The target was a DUF664 domain-containing protein from Nannocystis.

Target sequence: MAPRYRLFALLAETQPDGAALARRLTDLDAEALLELAADVVDASADVRSSWEGPLDASGKYYWSEDSTEDLTGWIVAQGEAFWRAAVGASDEQLMALAPEYHRERADGRSARWNGRTPHLGGLVHAAYTARFADVEDYFDGLARVLDARAGDHA

Starting minibinder: NEEEIIEELIFSLERILFRIFRLILKLYRQKRGGKPLSKKYIRKVRELFEEFIELMEEFKKHAGPDSEPEYEFLYKMFKELERFFIKIINR

In silico complex, binder last:
């Protein structure tokens, strides 16, 4: 079965080695990098595009939209199987992932990568800017790719 | 531990850039849709720009000559974001 996003094939080929992932990105052309960046954006949005609210019935802990975006990016980077489970998950089930995410932020140890979970958006952006910044502004290119995808949904 | 501090700063700086990009993309989509731009998103982008600069100043305190290319590269990525944001809010 082909993955929903080509990004996940790249993760499967490189996990748990973040340095291998970074090296693979240096082999890709500008359009391939922009497509991967768009995959990160779309896969994250598939989990949750925006969300904030109380973490539980007590209302003692509040989950912000910024925290949601950080968590969804982290979820995508765990790989396709983890991401698929999260797409179908309730708000409560997603919040149950927060302790693992926060523990990794504190100690730098991922369950699924050597060291930290890679910051996928940052890695793709950096790989693009290193070689293609003079060809097309990264964000102009990414917006163009995302707009094309939105037009294809018609 | 200077290397660990620098690694953590780079990770944080990259995370902030991605957060800024997501907000700017939402603003871009509002603009393309003929909708008013969210003042909440604009304010948050400006707050994150300030946070990025503060962390870049912290990075510079710990960076030696070997880290100068990384500083310049992160700053280049930030300027790309800033240019895109300005295009959106000013037309």
């Amino acid at each position: 079965m082909a993955p929903r996003y080509r990004l996940f094939a790249l993760l499967a080929e490189t996990q748990p080695d973040g340095a291998a992932l970074a090296r693979r990105l240096t082999d890709l052309d500008a359009e391939a990098l922009l497509e991967l960046a768009a995959d990160v954006v779309d896969a994250s949005a598939d989990v949750r595009s925006s969300w904030e609210g109380p973490l539980d019935a007590s209302g003692k802990y509040y989950w912000s939209e910024d925290s949601t975006e950080d968590l969804t990016g982290w979820i995508v980077a765990q790989g396709e199987a983890f991401w698929r489970a999260a797409v179908g998950a309730s708000d409560e089930q997603l919040m149950a992932l927060a302790p693992e995410y926060h523990r990794e932020r504190a100690d730098g140890r991922s369950a699924r990568w050597n060291g930290r979970t890679p910051h996928l958006g940052g890695l793709v952006h950096a790989a693009y800017t290193a070689r293609f910044a003079d060809v097309e502004d990264y964000f102009d290119g990414l917006a163009r790719v995302l707009d094309a995808r939105a037009g294809d949904h018609a | 531990n200077e290397e660990e501090i620098i690694e953590e700063l780079i990770f944080s700086l990259e995370r902030i850039l991605f957060r800024i990009f997501r907000l700017i993309l939402k603003l871009y989509r509002q603009k393309r849709g003929g909708k008013p731009l969210s003042k909440k998103y604009i304010r948050k982008v400006r707050e994150l720009f300030e946070e990025f600069i503060e962390l870049m100043e912290e990075f510079k305190k710990h960076a030696g000559p070997d880290s100068e290319p990384e500083y310049e590269f992160l700053y280049k990525m930030f300027k790309e974001l800033e240019r895109f944001f300005i295009k959106i809010i000013n037309r």

All structures and outcomes here are a model's predictions, unverified by measurement.

The first step was p.Arg15Lys, in binder helix 1, where arginine touched the target's His119 and formed a salt bridge with Asp70. In this binder, the edit did not alter predicted binding. Lysine kept the charge and those contacts, adding a hydrogen bond to target Tyr101. The starting design remained the reference, the best so far and the base for each edit.

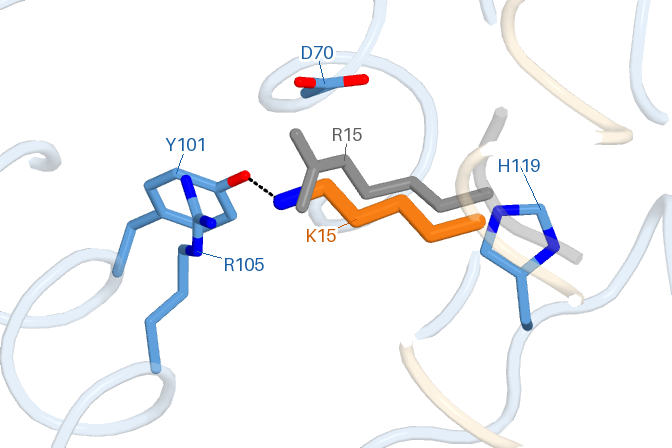
Binder p.Arg15Lys near target Asp70, Tyr101, Arg105 and His119, with the old side chain gray, the new one orange and target residues blue. Only one of the repeated predictions is pictured each time, with dashes for its possible hydrogen bonds; the text counts only contacts that most of the models share.

Next, p.Phe73His replaced a helix 3 ring lying against the target's Ala126, Thr129 and Ala130. The change was probably neutral and was not kept. Histidine covered the same residues, suggesting that a more polar ring sufficed.

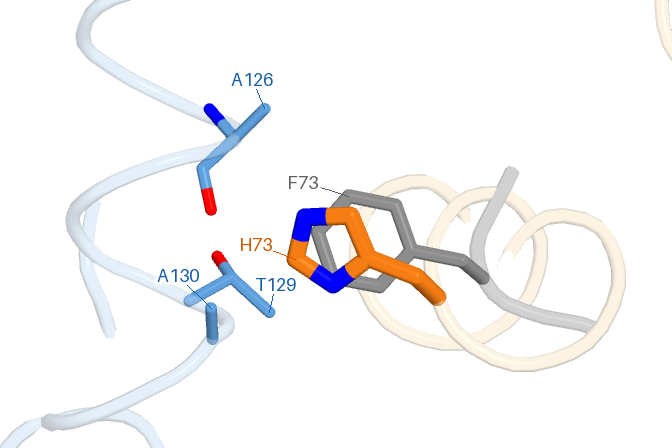
Binder p.Phe73His with target Ala126, Thr129 and Ala130.

Step three paired p.Glu14Leu with p.Lys87Ser. Glu14 grazed the target's His119, while Lys87 formed a salt bridge with Asp140. The pair had no predicted effect and was dropped. Leucine reached target Gly122 and serine made no lasting contact, so either both changes mattered little or they cancelled.

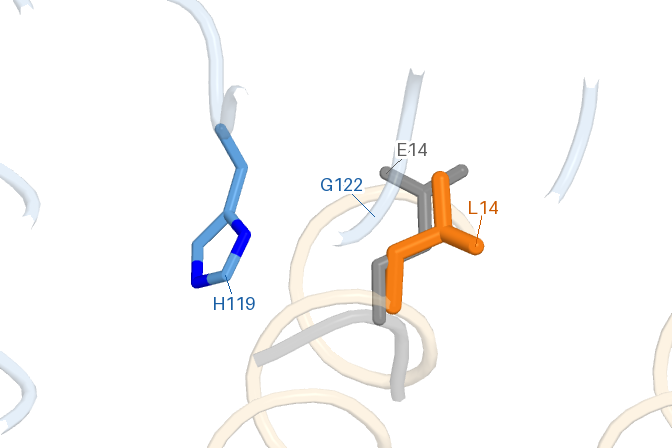
Binder p.Glu14Leu with target His119 and Gly122.

The same helix 3 lysine, partner to the target's Asp140, was then changed alone by p.Lys87Arg. The interface was plausibly as stable as before. Arginine preserved the salt bridge, and the reference stood.

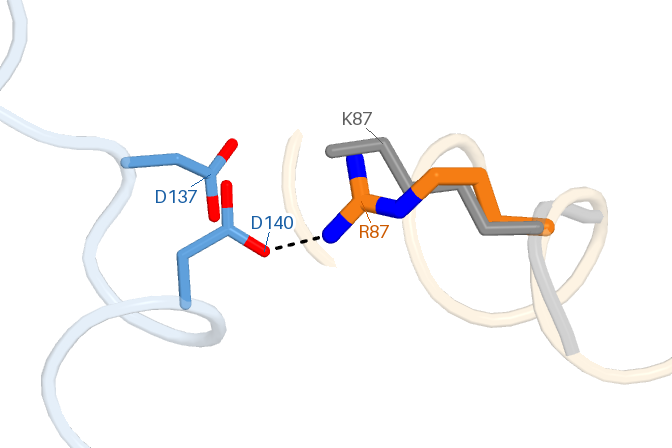
Binder p.Lys87Arg with target Asp137 and Asp140.

In helix 3, p.Glu80Met replaced a glutamate that hydrogen-bonded to the target's His125 and Thr129 and touched Phe139. The modelled complex was about equally stable. Methionine lay against target Thr129, Ala133 and Phe139, perhaps making up in nonpolar contact for the lost hydrogen bonds. It was not kept.

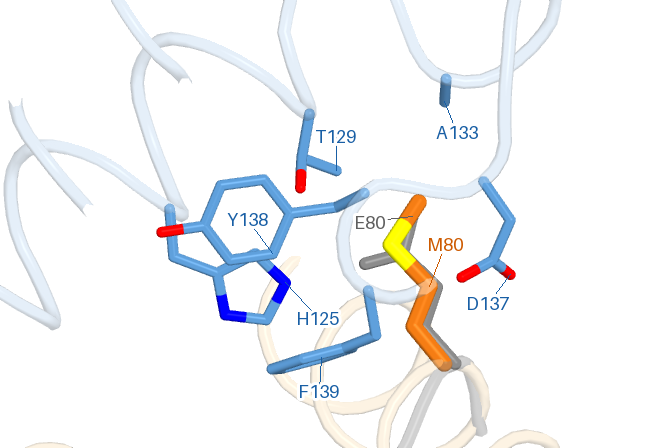
Binder p.Glu80Met with target His125, Thr129, Ala133 and Phe139.

Over in helix 2, p.Lys40Leu removed the charge that paired with the target's Glu65. Predicted binding was essentially unchanged, and the reference stayed. Leucine found no consistent partner, suggesting that the salt bridge contributed little.

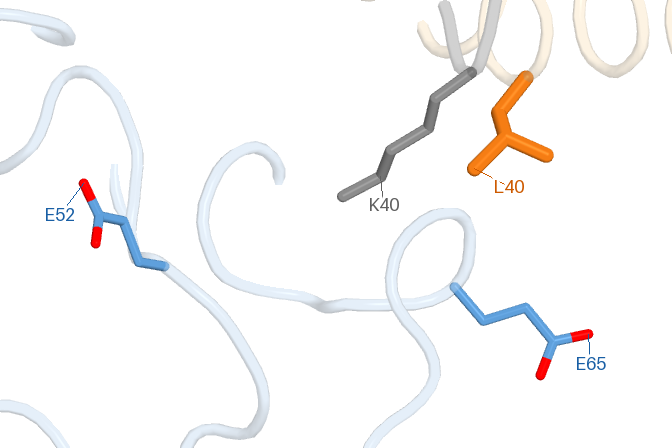
Binder p.Lys40Leu with target Glu52 and Glu65.

Step seven combined p.Tyr28Leu and p.Phe84Met. Tyr28, in helix 1, touched the target's Ala143 and hydrogen-bonded to Asp147; Phe84, in helix 3, rested on Phe139. The result was probably a worse binder and was discarded. The model could not place it reliably on the target. Losing aromatic surface may have hurt, but neither edit could be blamed individually.

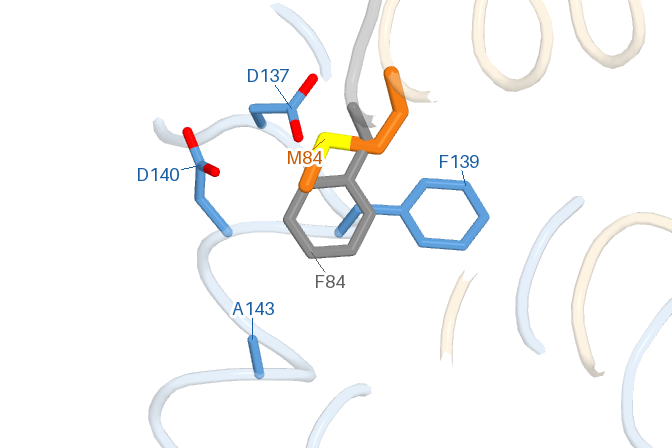
Binder p.Phe84Met with target Asp137, Phe139, Asp140 and Ala143.

Then came p.Lys26Gln with p.Phe73Trp. Lys26, in helix 1, formed salt bridges with the target's Glu65 and Glu69, and Phe73 covered Ala126, Thr129 and Ala130. The prediction was unfavorable, so the reference held. With the binding geometry uncertain, lost charge and crowding by the larger ring were both possible causes.

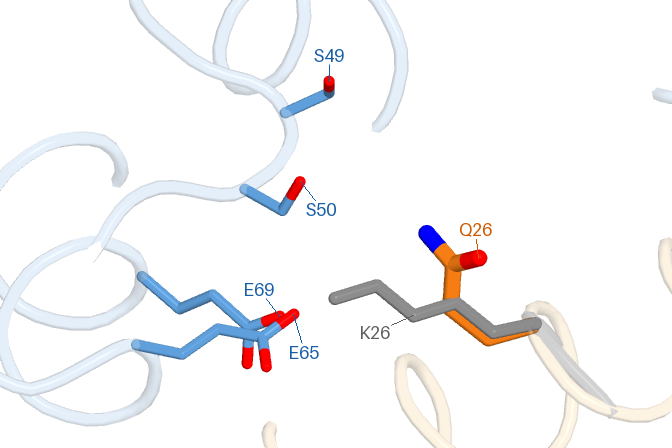
Binder p.Lys26Gln, overlaid on the earlier design's pose, with target Glu65 and Glu69.

Step nine joined p.Phe18Gln and p.Met77Ile. Phe18, in helix 1, touched the target's Val40, His119 and Gly121, while Met77, in helix 3, met His125 and Ala126. The interface was plausibly far more stable, and this design became the reference. Glutamine sat against target Gly121, and isoleucine against His125 and Thr129. Contacts shifted elsewhere too: binder Arg22 gained a hydrogen bond to the target's Asp66 backbone, while binder Arg15 lost its salt bridge and Tyr28 its hydrogen bond. The binder may have settled differently, though the credit could not be divided between the edits.

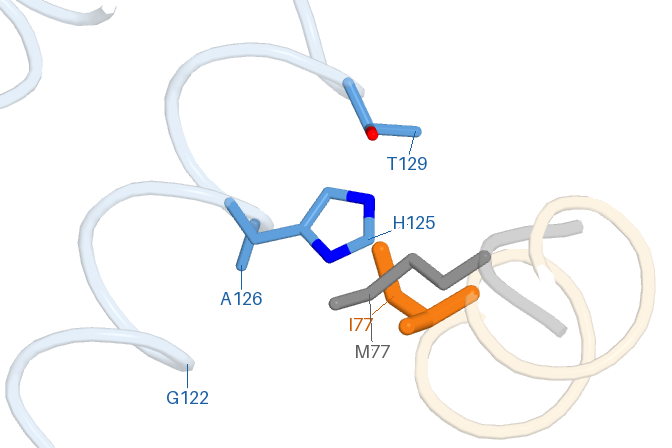
Binder p.Met77Ile with target Gly122, His125, Ala126 and Thr129.

On this new reference, p.Arg19Asn replaced a helix 1 arginine that lay along the target's Asp66 and formed a salt bridge with Asp70. The modelled complex was far less stable, and the edit was dropped. Asparagine only hydrogen-bonded to Asp70, probably being too short and lacking the charge to serve this acidic patch.

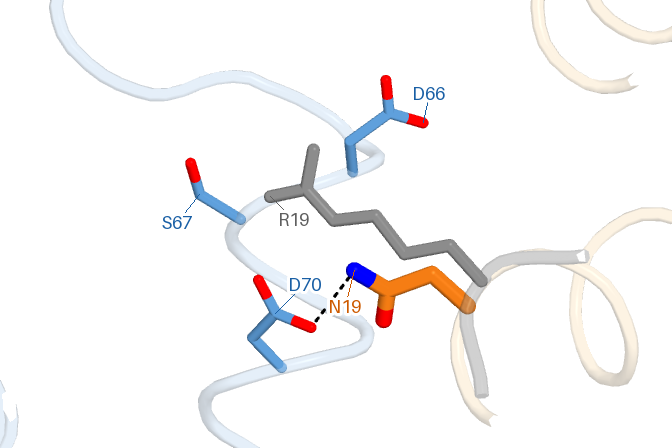
Binder p.Arg19Asn with target Asp66, Ser67 and Asp70.

The same arginine, facing the target's Asp66 and Asp70, next underwent p.Arg19Lys. This reduced predicted binding and was not kept. Lysine formed salt bridges with both aspartates, so charge alone was apparently insufficient. Both replacements lost the packing against Asp66 and binder Arg22's hydrogen bond to that residue's backbone, hinting that arginine's shape mattered.

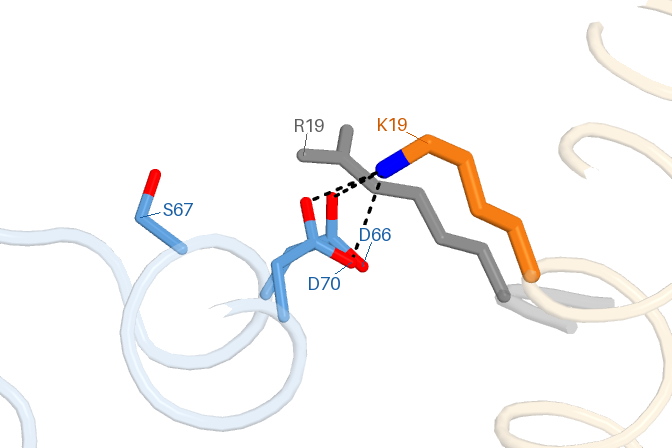
Binder p.Arg19Lys with target Asp66, Ser67 and Asp70.

Step twelve, p.Phe21Val, replaced a helix 1 ring touching the target's Tyr138, Phe139 and Leu142. This was probably a better binder, and it became the reference. Valine contacted target His125 and Phe139, while binder Gln18 gained a hydrogen bond to the target's Gly121 backbone and binder Tyr28 came against Asp140. The smaller side chain may have let the helix seat more comfortably.

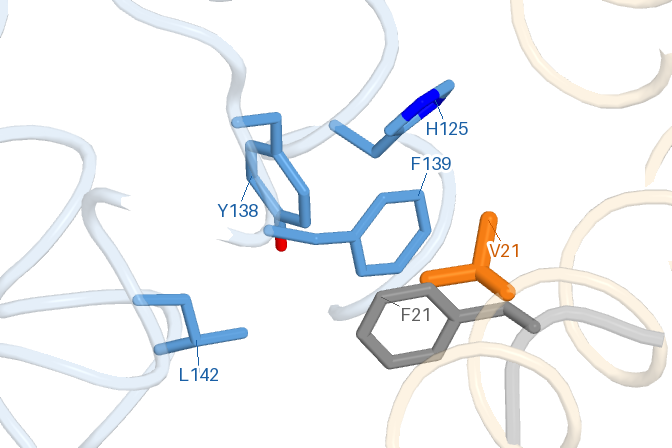
Binder p.Phe21Val with target His125, Tyr138, Phe139 and Leu142.

Next were p.Arg22Gly and p.Tyr28Ile, both in helix 1. Arg22 formed salt bridges with the target's Glu69 and Asp70 and hydrogen bonds to the backbone of Asp66 and Glu69. Tyr28 touched target Phe139 and Ala143 and hydrogen-bonded to Asp140. The prediction was strongly unfavorable, and the pair was discarded. No dependable placement emerged. Either loss could have been responsible, and glycine also tends to weaken helices.

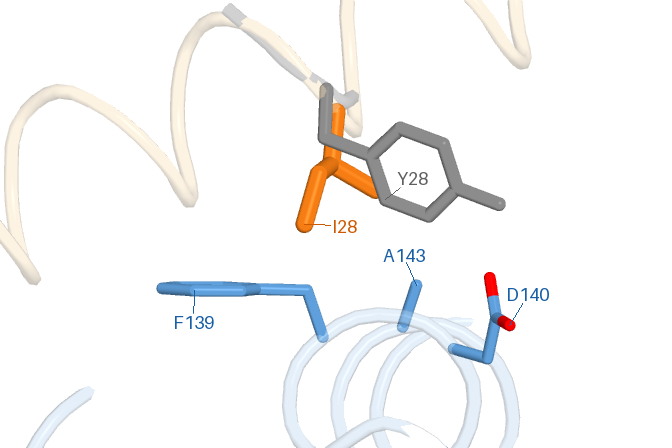
Binder p.Tyr28Ile, overlaid on the earlier design's pose, with target Phe139, Asp140 and Ala143.

Further along helix 1, p.Arg32Lys replaced an arginine that touched the target's Ala143 and paired with Asp147. The interface was plausibly just as stable, leaving the reference unchanged. Lysine reproduced both contacts, so either basic residue seemed to serve here.

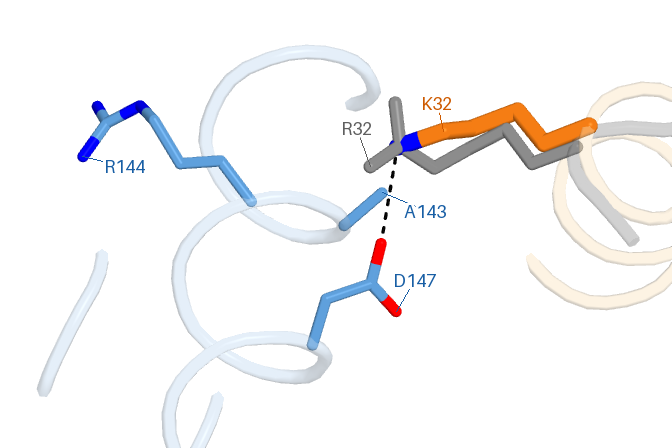
Binder p.Arg32Lys with target Ala143, Arg144 and Asp147.

Step fifteen combined p.Arg15Met and p.Gln18Asn. Arg15 sat near the like-charged Arg105 of the target, while Gln18 touched His119 and hydrogen-bonded to the backbone of Gly121 and Gly122. The modelled complex was about equally stable, and neither edit was kept. Methionine met target His119, and asparagine retained the Gly122 bond. Any relief of repulsion may have been offset by losses, including binder Arg83's salt bridge with target Asp137.

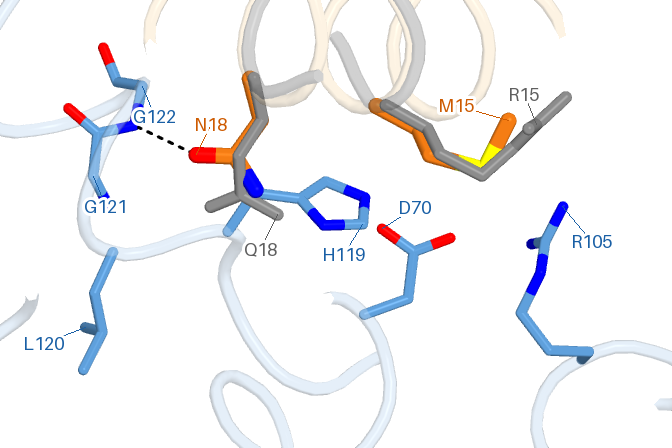
Binder p.Arg15Met and p.Gln18Asn with target Arg105, His119, Gly121 and Gly122.

Then p.Arg22Lys was paired with p.Lys44Pro. Arg22 engaged the target's Asp66, Glu69 and Asp70, and Lys44, in helix 2, formed a salt bridge with Asp66. Together the edits sharply reduced predicted binding and were dropped. Lysine still touched target Glu69 and bonded to its backbone but formed no salt bridges, and proline made no lasting contact. The lost charge pairs or a proline-distorted helix could each explain the result.

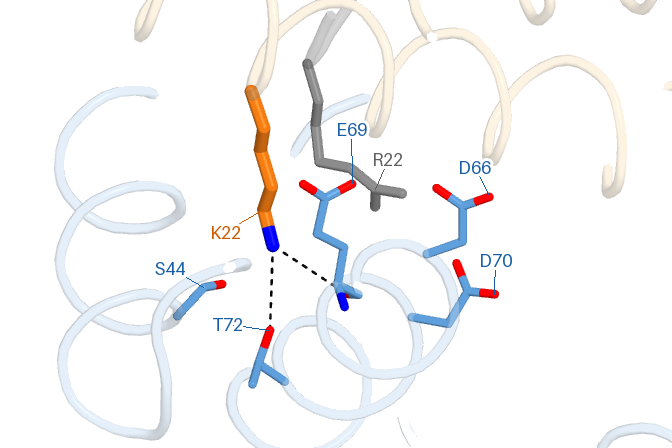
Binder p.Arg22Lys with target Asp66, Glu69 and Asp70.

Step seventeen brought together p.Phe11Tyr and p.Gln18Ala in helix 1. Phe11 rested on the target's Arg116 and His119, and Gln18 bonded to the backbone of Gly121 and Gly122. The change was probably neutral, so the reference stayed. Tyrosine kept the ring's contacts and added a hydrogen bond to the target's Thr117 backbone, while alanine only brushed His119 and Gly122. Glutamine's bonds were apparently dispensable, unless tyrosine compensated.

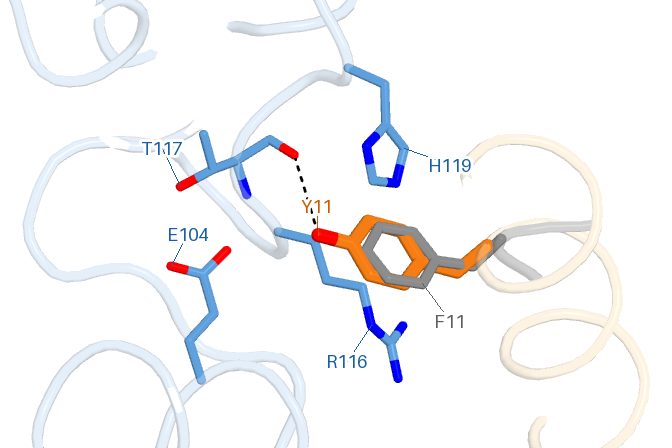
Binder p.Phe11Tyr with target Arg116, Thr117 and His119.

The best design overall came from step twelve. It carried p.Phe18Gln, p.Phe21Val and p.Met77Ile, and was predicted to bind far better than the start, with a confidently modelled interface.

Final minibinder: NEEEIIEELIFSLERILQRIVRLILKLYRQKRGGKPLSKKYIRKVRELFEEFIELMEEFKKHAGPDSEPEYEFLYKIFKELERFFIKIINR

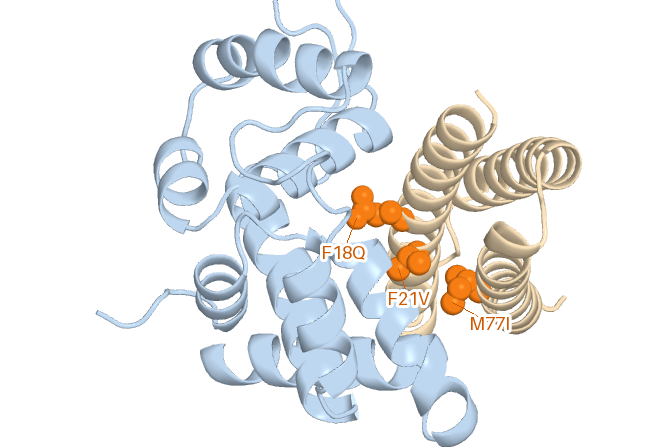
The whole final complex, with the target pale blue, the binder pale orange and side chains that differ from the start as orange spheres.

For this target, the predictions favor positive charge facing its acidic Glu65, Asp66, Glu69 and Asp70. Binder position 19 gave the clearest evidence, preferring arginine to both lysine and asparagine. Arg22, Lys26 and Lys44 look worth keeping too, although they were changed only in paired edits. Binder positions 32 and 87 accepted either basic residue, and the charge at 40 seemed optional in the starting design.

They also favor nonpolar contact without excess bulk. Binder Val21, Ile24, Leu25, Tyr28, Leu81 and Phe84 gathered around the target's Phe139, with valine preferred to phenylalanine at 21. A modest side chain at binder position 18 faced the target's Gly121 and Gly122, and Ile77 met its Ala126 and Thr129, a combination whose benefit was seen only jointly. Rings suited binder position 11, against target Arg116 and His119, and position 73, against Ala126 and Ala130. The predictions argue against replacing binder Arg19 or restoring phenylalanine at 21 and, more tentatively, against removing the rings at 28 and 84, using tryptophan at 73, or putting glycine or proline into the contacting helices.